The starting design is a 123-residue nanobody that has no settled place on its target, a putative polyketide cyclase: the modelling cannot say with confidence how the two sit together. All the structures and binding effects described here come from computation, not from measurement.

Target sequence: MAGHTENEITIAAPVDLVWDMTNDLERWPELFSEYASCEVLSREANTVTFRLTMHPDENGKVWSWVSERTADREKLVVRARRVETGPFEYMNIVWEYEETPDGTRMHWTQDFAMKPDAPVDDAGMTDIINRNSPIQMALIRDRIEEVSCTTP

Starting nanobody: QVQLQESGGGLVQAGGSLRLSCAASGRTSSIIAMGWFRQAPGKEREFVTAILWSYGYTNYADSVKGRFTISRDNAKNTAYLQMNSLKPEDTAVYYCAGMKTYRRYRAENFDYWGQGTQVTVSS

Co-folded model of the target and the binder:
Amino acid sequence: MAGHTENEITIAAPVDLVWDMTNDLERWPELFSEYASCEVLSREANTVTFRLTMHPDENGKVWSWVSERTADREKLVVRARRVETGPFEYMNIVWEYEETPDGTRMHWTQDFAMKPDAPVDDAGMTDIINRNSPIQMALIRDRIEEVSCTTP
Amino acid sequence: QVQLQESGGGLVQAGGSLRLSCAASGRTSSIIAMGWFRQAPGKEREFVTAILWSYGYTNYADSVKGRFTISRDNAKNTAYLQMNSLKPEDTAVYYCAGMKTYRRYRAENFDYWGQGTQVTVSS
């Protein structure tokens, strides 16, 4: 059985700001806590190929992979996939944004399957993503909201 | 490292206008926001305005909304502060500041500072 996750958060900020900040790949280390670097490898039309590198894990291991991301600003949708799949047979990602009375709703969908020899199966990876995504989304929300308000 | 240099301060009559500039040099790609703080004699340094460098999103202290405008020229790595309808209480040393991490616009969260430029508004 393949894996599927959906996670969402409401950010008290205009949709244009949320879009601009979450789609600025070179600034992702400032927005996400888990990424040490994000390197753009190529751009073609609205599609970007990029390398993500995580901070070292508890054993000092550094995970890195290449992904492809296509952004549609008019539909407020981003589609991405892993190009270097690693332990996944495939990993496909959709980000959706919606204006709401309270700000912007940001919704992440992930569809994946784990390779037979991966260290975790589909259910295990589903649990990991559903634990990690809300944490990252809350940090992103907090960082965007920090710069969207005037405060002394 | 980043170096910030203010210019454009001076003496102006109440109701007048003044434009400050802040030129950034060095490793300017690290800057996510630039802003202005001011400090009047005997008072604490206070937030005036800031702009998100890449996106142009602006924030203003309530005391300056509608009178002051921040802008930037990314090609020149320069931020500008247009100050209109000046009042004697706007008299202060104005400091340009740069931030490299997304944080609230408080003085302790800014990483780079200019030397300051005096603005004096006579009645």
């Amino acid at each position: 059985m393949a894996g599927h996750t959906e996670n969402e958060i409401t950010i008290a900020a205009p949709v244009d700001l949320v879009w601009d900040m979450t789609n600025d790949l070179e600034r992702w280390p400032e927005l996400f806590s888990e990424y040490a670097s994000c390197e753009v490898l190529s751009r073609e039309a609205n599609t970007v190929t990029f390398r993500l590198t995580m901070h070292p894990d508890e054993n000092g291991k550094v995970w890195s992979w290449v992904s492809e991301r296509t952004a549609d600003r008019e539909k407020l949708v981003v589609r991405a996939r892993r190009v270097e799949t690693g332990p996944f047979e495939y990993m496909n990602i959709v980000w959706e944004y919606e204006e709401t009375p309270d700000g912007t709703r940001m919704h992440w969908t992930q569809d994946f399957a784990m390779k037979p020899d991966a260290p975790v199966d589909d259910a295990g990876m589903t649990d990991i993503i559903n634990r990690n995504s809300p944490i990252q989304m809350a940090l992103i929300r907090d960082r965007i909201e920090e710069v969207s308000c005037t405060t002394p | 490292q980043v170096q910030l240099q203010e210019s454009g301060g001076g003496l102006v009559q109440a109701g007048g206008s003044l434009r400050l500039s802040c030129a950034a040099s060095g490793r300017t790609s690290s800057i996510i926001a630039m802003g202005w703080f001011r400090q009047a004699p005997g008072k604490e340094r206070e937030f005036v305005t800031a702009i998100l460098w890449s996106y142009g999103y602006t924030n203003y202290a309530d005391s300056v909304k509608g009178r002051f405008t921040i802008s930037r020229d990314n090609a020149k790595n320069t931020a500008y502060l247009q100050m209109n309808s000046l009042k004697p209480e706007d008299t202060a040393v104005y400091y340009c500041a740069g931030m490299k991490t997304y944080r609230r616009y408080r003085a302790e969260n800014f990483d780079y500072w200019g030397q300051g430029t005096q603005v004096t508004v006579s009645s």

Residues are numbered sequentially along each chain, not by an antibody scheme. Every change is made in the binder's recognition loops (CDR1, CDR2 and CDR3) and judged against the running best, initially the starting design.

What does N59S do in trial 1? It shortens a polar CDR2 side chain that has no established partner on the target.

Prediction: The variant is expected to bind worse. Its placement is still uncertain, so contacts offer no explanation.

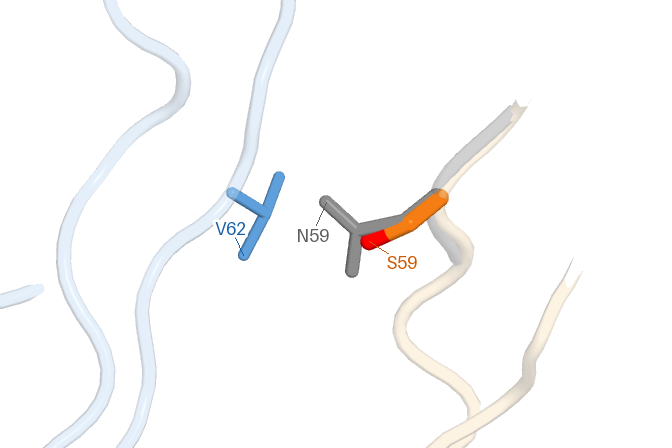
N59S near target Val62, with the old binder overlaid on the new pose, the old side chain gray, the new one orange and the target blue. Each close-up shows one of several predicted models, with close polar atoms joined by dashes; the text goes by what most predictions agree on, which may be fewer bonds.

How does Y105V fare in trial 2? A CDR3 tyrosine, its contacts unknown, becomes a smaller, branched valine.

Prediction: Modelled binding is worse, and Val105 cannot be reliably located against the target.

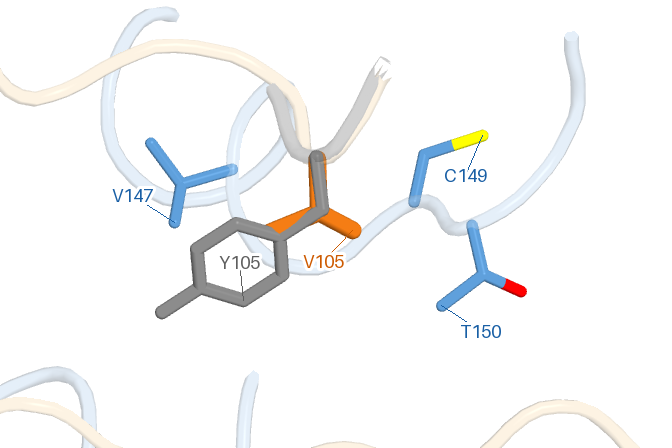
Y105V with target Val147, Cys149 and Thr150, the old binder overlaid on the new pose.

Trial 3 makes Y55S, at a CDR2 position with no defined contacts. What happens when a hydroxyl stays but the ring goes?

Prediction: The design is predicted to bind worse, with no dependable structure to show why.

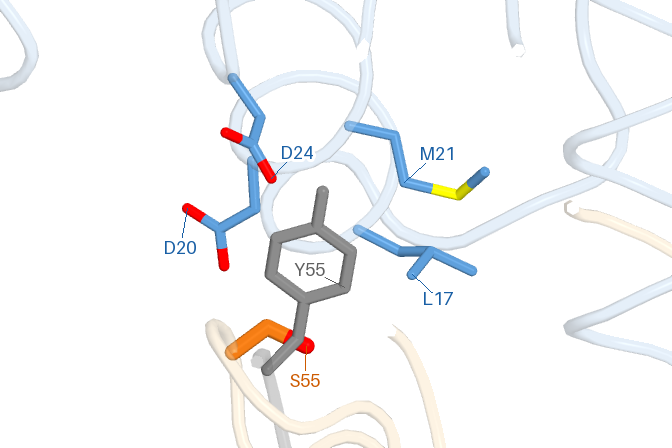
Y55S beside target Leu17, Asp20, Met21 and Asp24.

What about Y55R, Y57A, N59R and Y105G together? Trial 4 removes three rings and adds positive charge, all at positions whose partners are unknown.

Prediction: This set also comes out worse in computed binding. The nanobody remains unplaced, and the four effects cannot be separated.

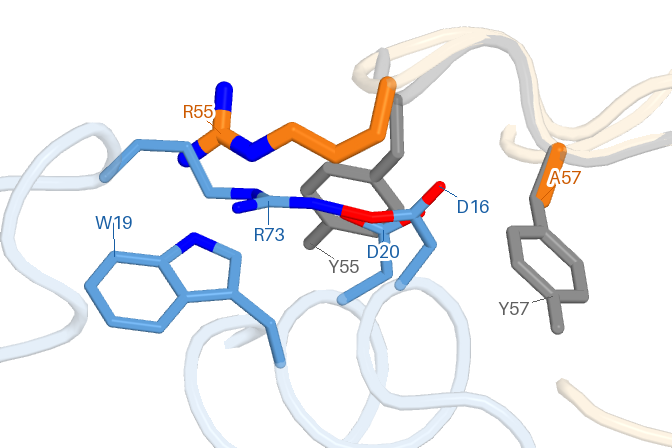
Y55R and Y57A with target Asp16, Trp19, Asp20 and Arg73, the old binder overlaid on the new pose.

In trial 5, what follows from N59Y, which puts a large aromatic group in place of the still unpartnered Asn59?

Prediction: Worse binding is expected, again without a clear pose. Neither serine nor tyrosine improves on asparagine in this background.

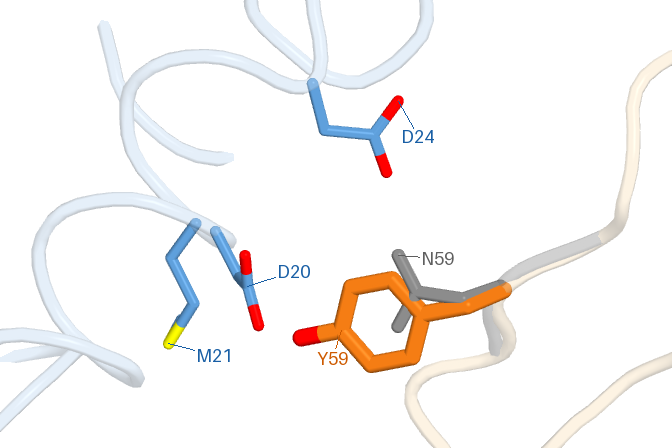
N59Y with target Asp20, Met21 and Asp24, the old binder overlaid on the new pose.

How does CDR1 respond to I31S? Trial 6 trades a hydrophobic residue with no assigned contacts for a small polar one.

Prediction: It is modelled to bind worse, for reasons the uncertain structure cannot reveal. The starting design is still the running best.

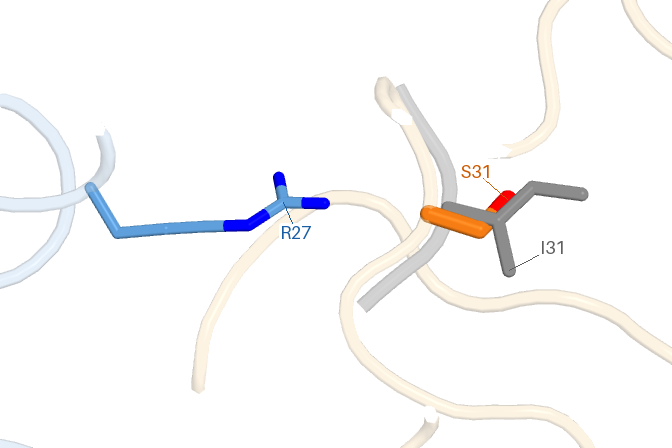
I31S near target Arg27.

Trial 7 combines S54W and Y57H in CDR2 with K100N and R103E in CDR3. None of the old residues has a known partner. What comes of changing the rings in one loop and making the other less positive?

Prediction: The nanobody is predicted to bind far better, and all four changes carry forward. It now has a well-defined pose, with binder Trp54 against target Arg27 and binder His57 against target Leu17. In CDR3, Asn100 only grazes target Glu30, as Glu103 does target Glu146 and Val147. Tryptophan offers a broad face for an arginine to lie along, which may help fix the pose, but no single change can be given the credit.

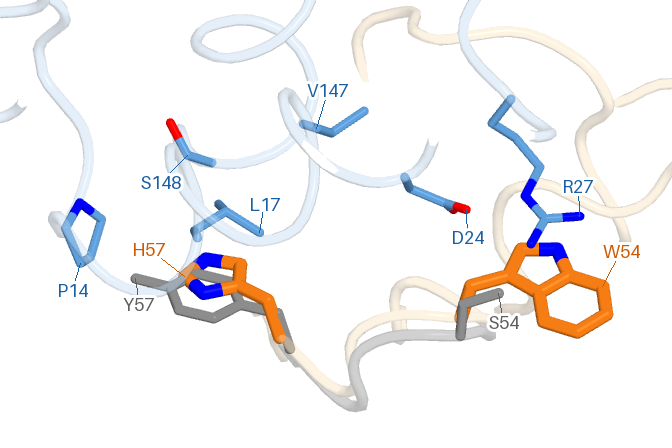
Y57H and S54W among target Pro14, Leu17, Asp24, Arg27, Val147 and Ser148.

What does Y55I do in trial 8? Binder Tyr55 rests against target Asp20, Met21 and Asp24, and forms a hydrogen bond with Asp24.

Prediction: Computed binding is better, and Ile55 joins the running best. It keeps the same neighbors without the hydrogen bond. Elsewhere, binder Ile32 gains contact with target Glu30, binder Leu52 with target Met21, and binder Arg104 with target Cys149, while binder Asn59 loses its hydrogen bond to the backbone of target Val147. The shorter hydrophobic side chain probably suits Met21 and lets the loops settle closer, outweighing the lost bonds.

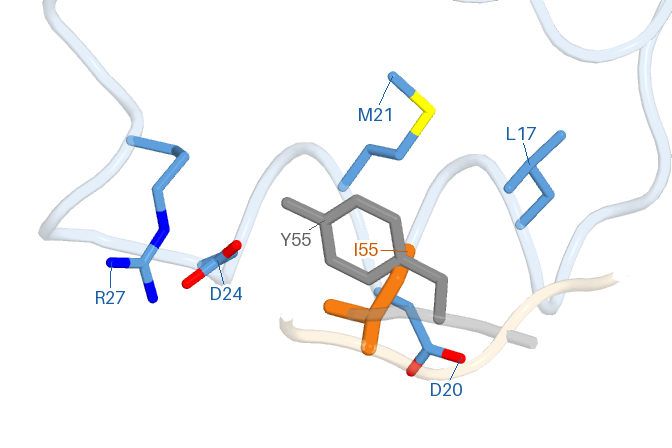
Y55I with target Leu17, Asp20, Met21, Asp24 and Arg27.

Trial 9 makes I32K, L52V, I55T and E103N. Binder Ile32 lies against target Arg27 and Glu30, Leu52 against target Met21 and Val147, and Ile55 against target Asp20, Met21 and Asp24. Binder Glu103 just brushes target Glu146 and Val147. How does the combination fare?

Prediction: It is expected to bind far worse and is dropped. The pose becomes uncertain, plausibly because three hydrophobic contact residues are shortened or made polar at once, though their separate roles are unresolved.

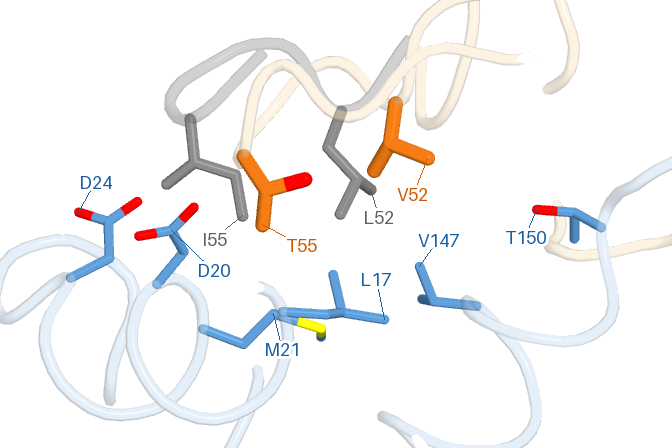
I55T and L52V with target Leu17, Asp20, Met21, Asp24, Val147 and Thr150.

What is the effect of W54Y, I55N, N100T and E103R in trial 10? Binder Trp54 meets target Arg27, and Ile55 covers target Met21 and the nearby aspartates. Binder Asn100 is in slight contact with target Glu30, as is Glu103 with target Glu146 and Val147.

Prediction: Far worse binding is computed, with no reliable placement, so the running best stands. A smaller ring at 54 and an amide at 55 may weaken CDR2 packing, but the CDR3 changes could also contribute.

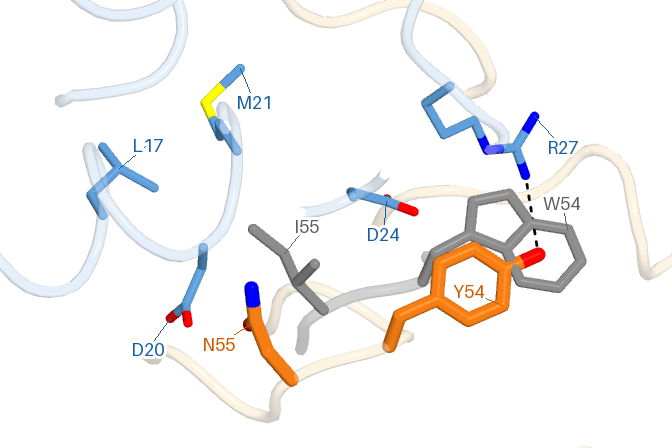
I55N and W54Y beside target Leu17, Asp20, Met21, Asp24 and Arg27.

Trial 11 brings L52I, T101R, Y102G and E103M. Binder Leu52 bridges target Met21 and Val147, while Tyr102 nestles among target Met21, Glu30, Leu31, Arg143 and Val147. Binder Thr101 skims target Glu30, and Glu103 skims target Glu146 and Val147. Where does this leave the design?

Prediction: The variant is modelled to bind far worse, loses its defined pose and is not kept. Glycine cannot fill the space of a tyrosine ring, which makes Y102G a likely cause, although this trial does not isolate it.

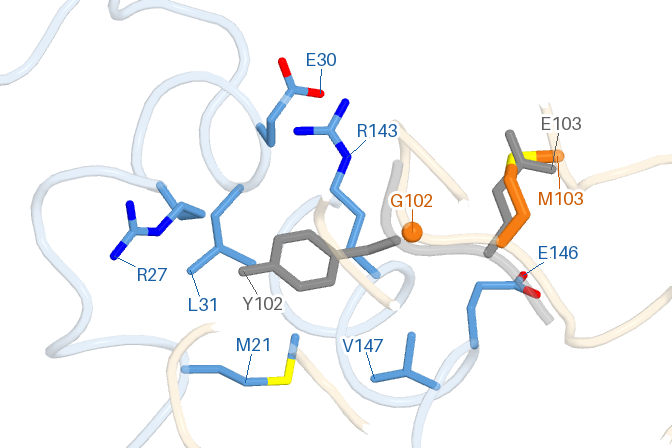
Y102G and E103M overlaid on the earlier design's pose, with target Met21, Arg27, Glu30, Leu31, Arg143, Glu146 and Val147.

What happens with E103G alone? Trial 12 removes a side chain from a residue that only just reaches target Glu146 and Val147.

Prediction: Better binding is predicted, and Gly103 is carried forward. It touches the same residues just as lightly, and binder Asn59 regains its hydrogen bond to the backbone of target Val147. Removing a negative charge near Glu146 may ease repulsion, or glycine may let the loop bend more comfortably. Asparagine, arginine and methionine were tried here only alongside other changes, so they cannot settle the matter.

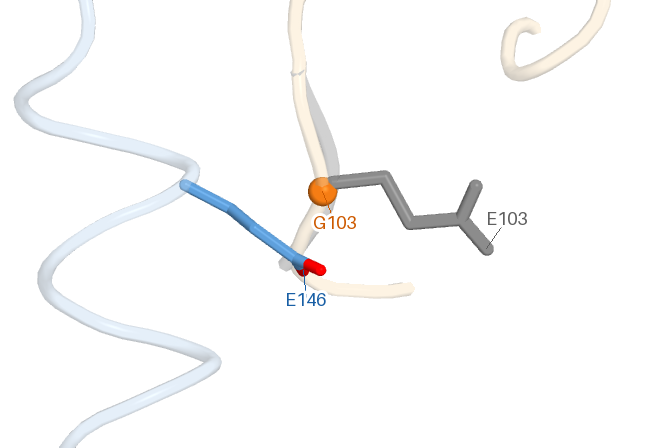
E103G next to target Glu146.

How do H57F, Y102D, R104G and Y105M play out in trial 13? Binder His57 leans on target Leu17, and Tyr102 occupies the patch around target Met21, Glu30 and Leu31. Binder Arg104 lies along target Glu146 and Cys149, while Tyr105 grazes target Val147.

Prediction: Modelled binding is far worse, the placement is no longer clear, and the running best is unchanged. An aspartate in a partly hydrophobic site near Glu30 is probably costly, as may be the loss of an arginine beside Glu146. The blame cannot be divided among the four.

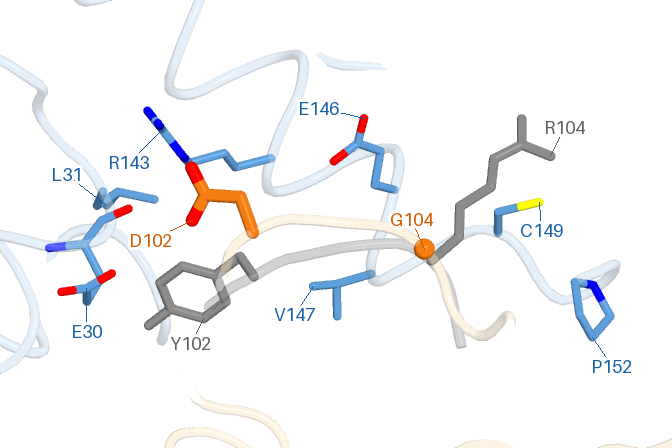
Y102D and R104G overlaid on the earlier design's pose, with target Glu30, Leu31, Arg143, Glu146, Val147, Cys149 and Pro152.

What does T101E do in trial 14? Binder Thr101 makes only glancing contact with target Glu30.

Prediction: The design is expected to bind far worse, so threonine stays. Glu101 finds no consistent partner, and the hydrogen bond from binder Asn59 to target Val147 disappears. Repulsion from Glu30 or a shift in the loop could be responsible, but the contacts alone do not explain so large an effect.

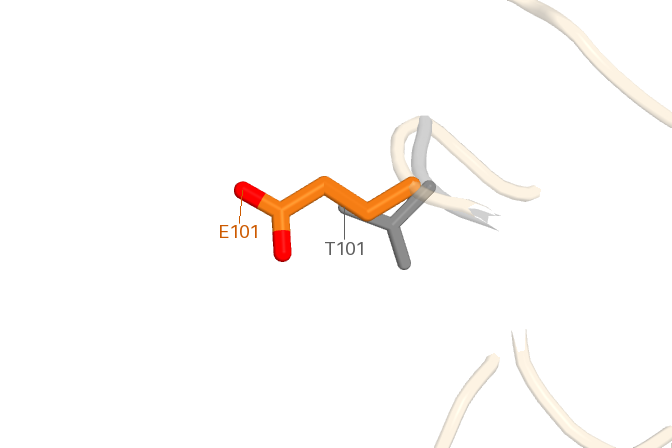
T101E, with the old binder overlaid on the new pose and no target residue near enough to draw.

And Y102N, in trial 15? A small, neutral amide replaces the binder ring that sits among target Met21, Glu30, Leu31, Arg143 and Val147.

Prediction: Computed binding is far worse and the nanobody cannot be placed with confidence, so Tyr102 is retained. This change isolates the position. Together with the glycine and aspartate variants, it suggests that the site needs a large side chain to span its hydrophobic surfaces.

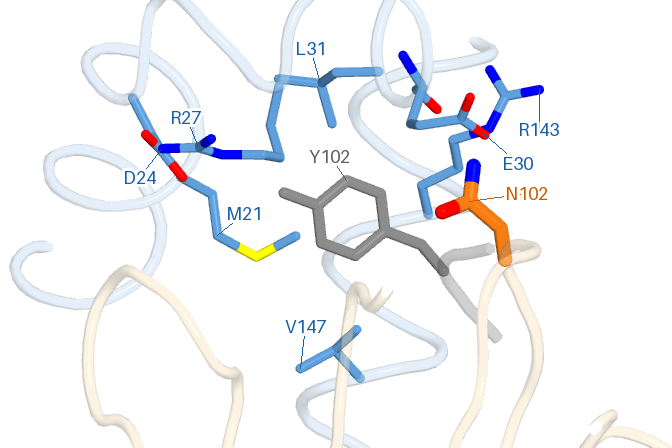
Y102N overlaid on the earlier design's pose, with target Met21, Asp24, Arg27, Glu30, Leu31, Arg143 and Val147.

The best design overall is the one from trial 12, carrying S54W, Y55I, Y57H, K100N and R103G relative to the start. It is predicted to bind far better than the starting nanobody, through a confidently modelled interface.

Final sequence: QVQLQESGGGLVQAGGSLRLSCAASGRTSSIIAMGWFRQAPGKEREFVTAILWWIGHTNYADSVKGRFTISRDNAKNTAYLQMNSLKPEDTAVYYCAGMNTYGRYRAENFDYWGQGTQVTVSS

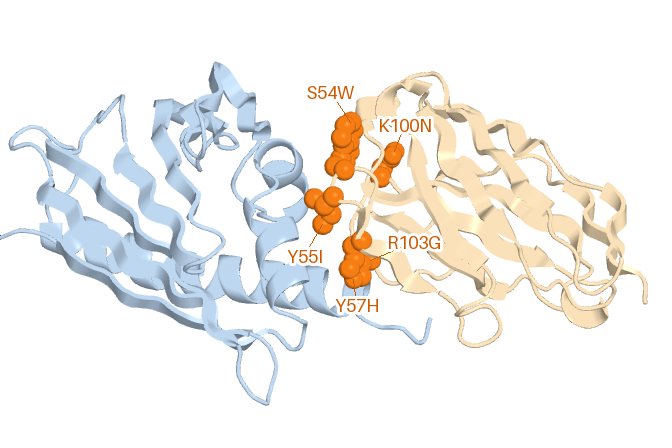
The whole final complex, with the target pale blue, the binder pale orange and side chains that differ from the start as orange spheres.

The predictions favor a binder that covers the target's helical patch of Leu17, Met21, Leu31 and Val147 while accommodating the charged residues around it. The clearest requirement is a large ring at binder position 102, supplied by tyrosine. A compact hydrophobic isoleucine is favored at 55, and glycine over glutamate at 103. On the binder, hydrophobic Ile32 and Leu52, the rings of Trp54 and His57, and the long, positive Arg104 also carry the interface, though they were changed only in groups. Binder Asn59 adds a hydrogen bond to the target backbone, and the untested Arg106 rests on target Pro152.

The predictions argue against small or short polar residues at 102 and against glutamate at 101, even though threonine there hardly touches the target. More tentatively, they argue against making positions 32 and 55 polar or trimming the side chains at 52 and 54.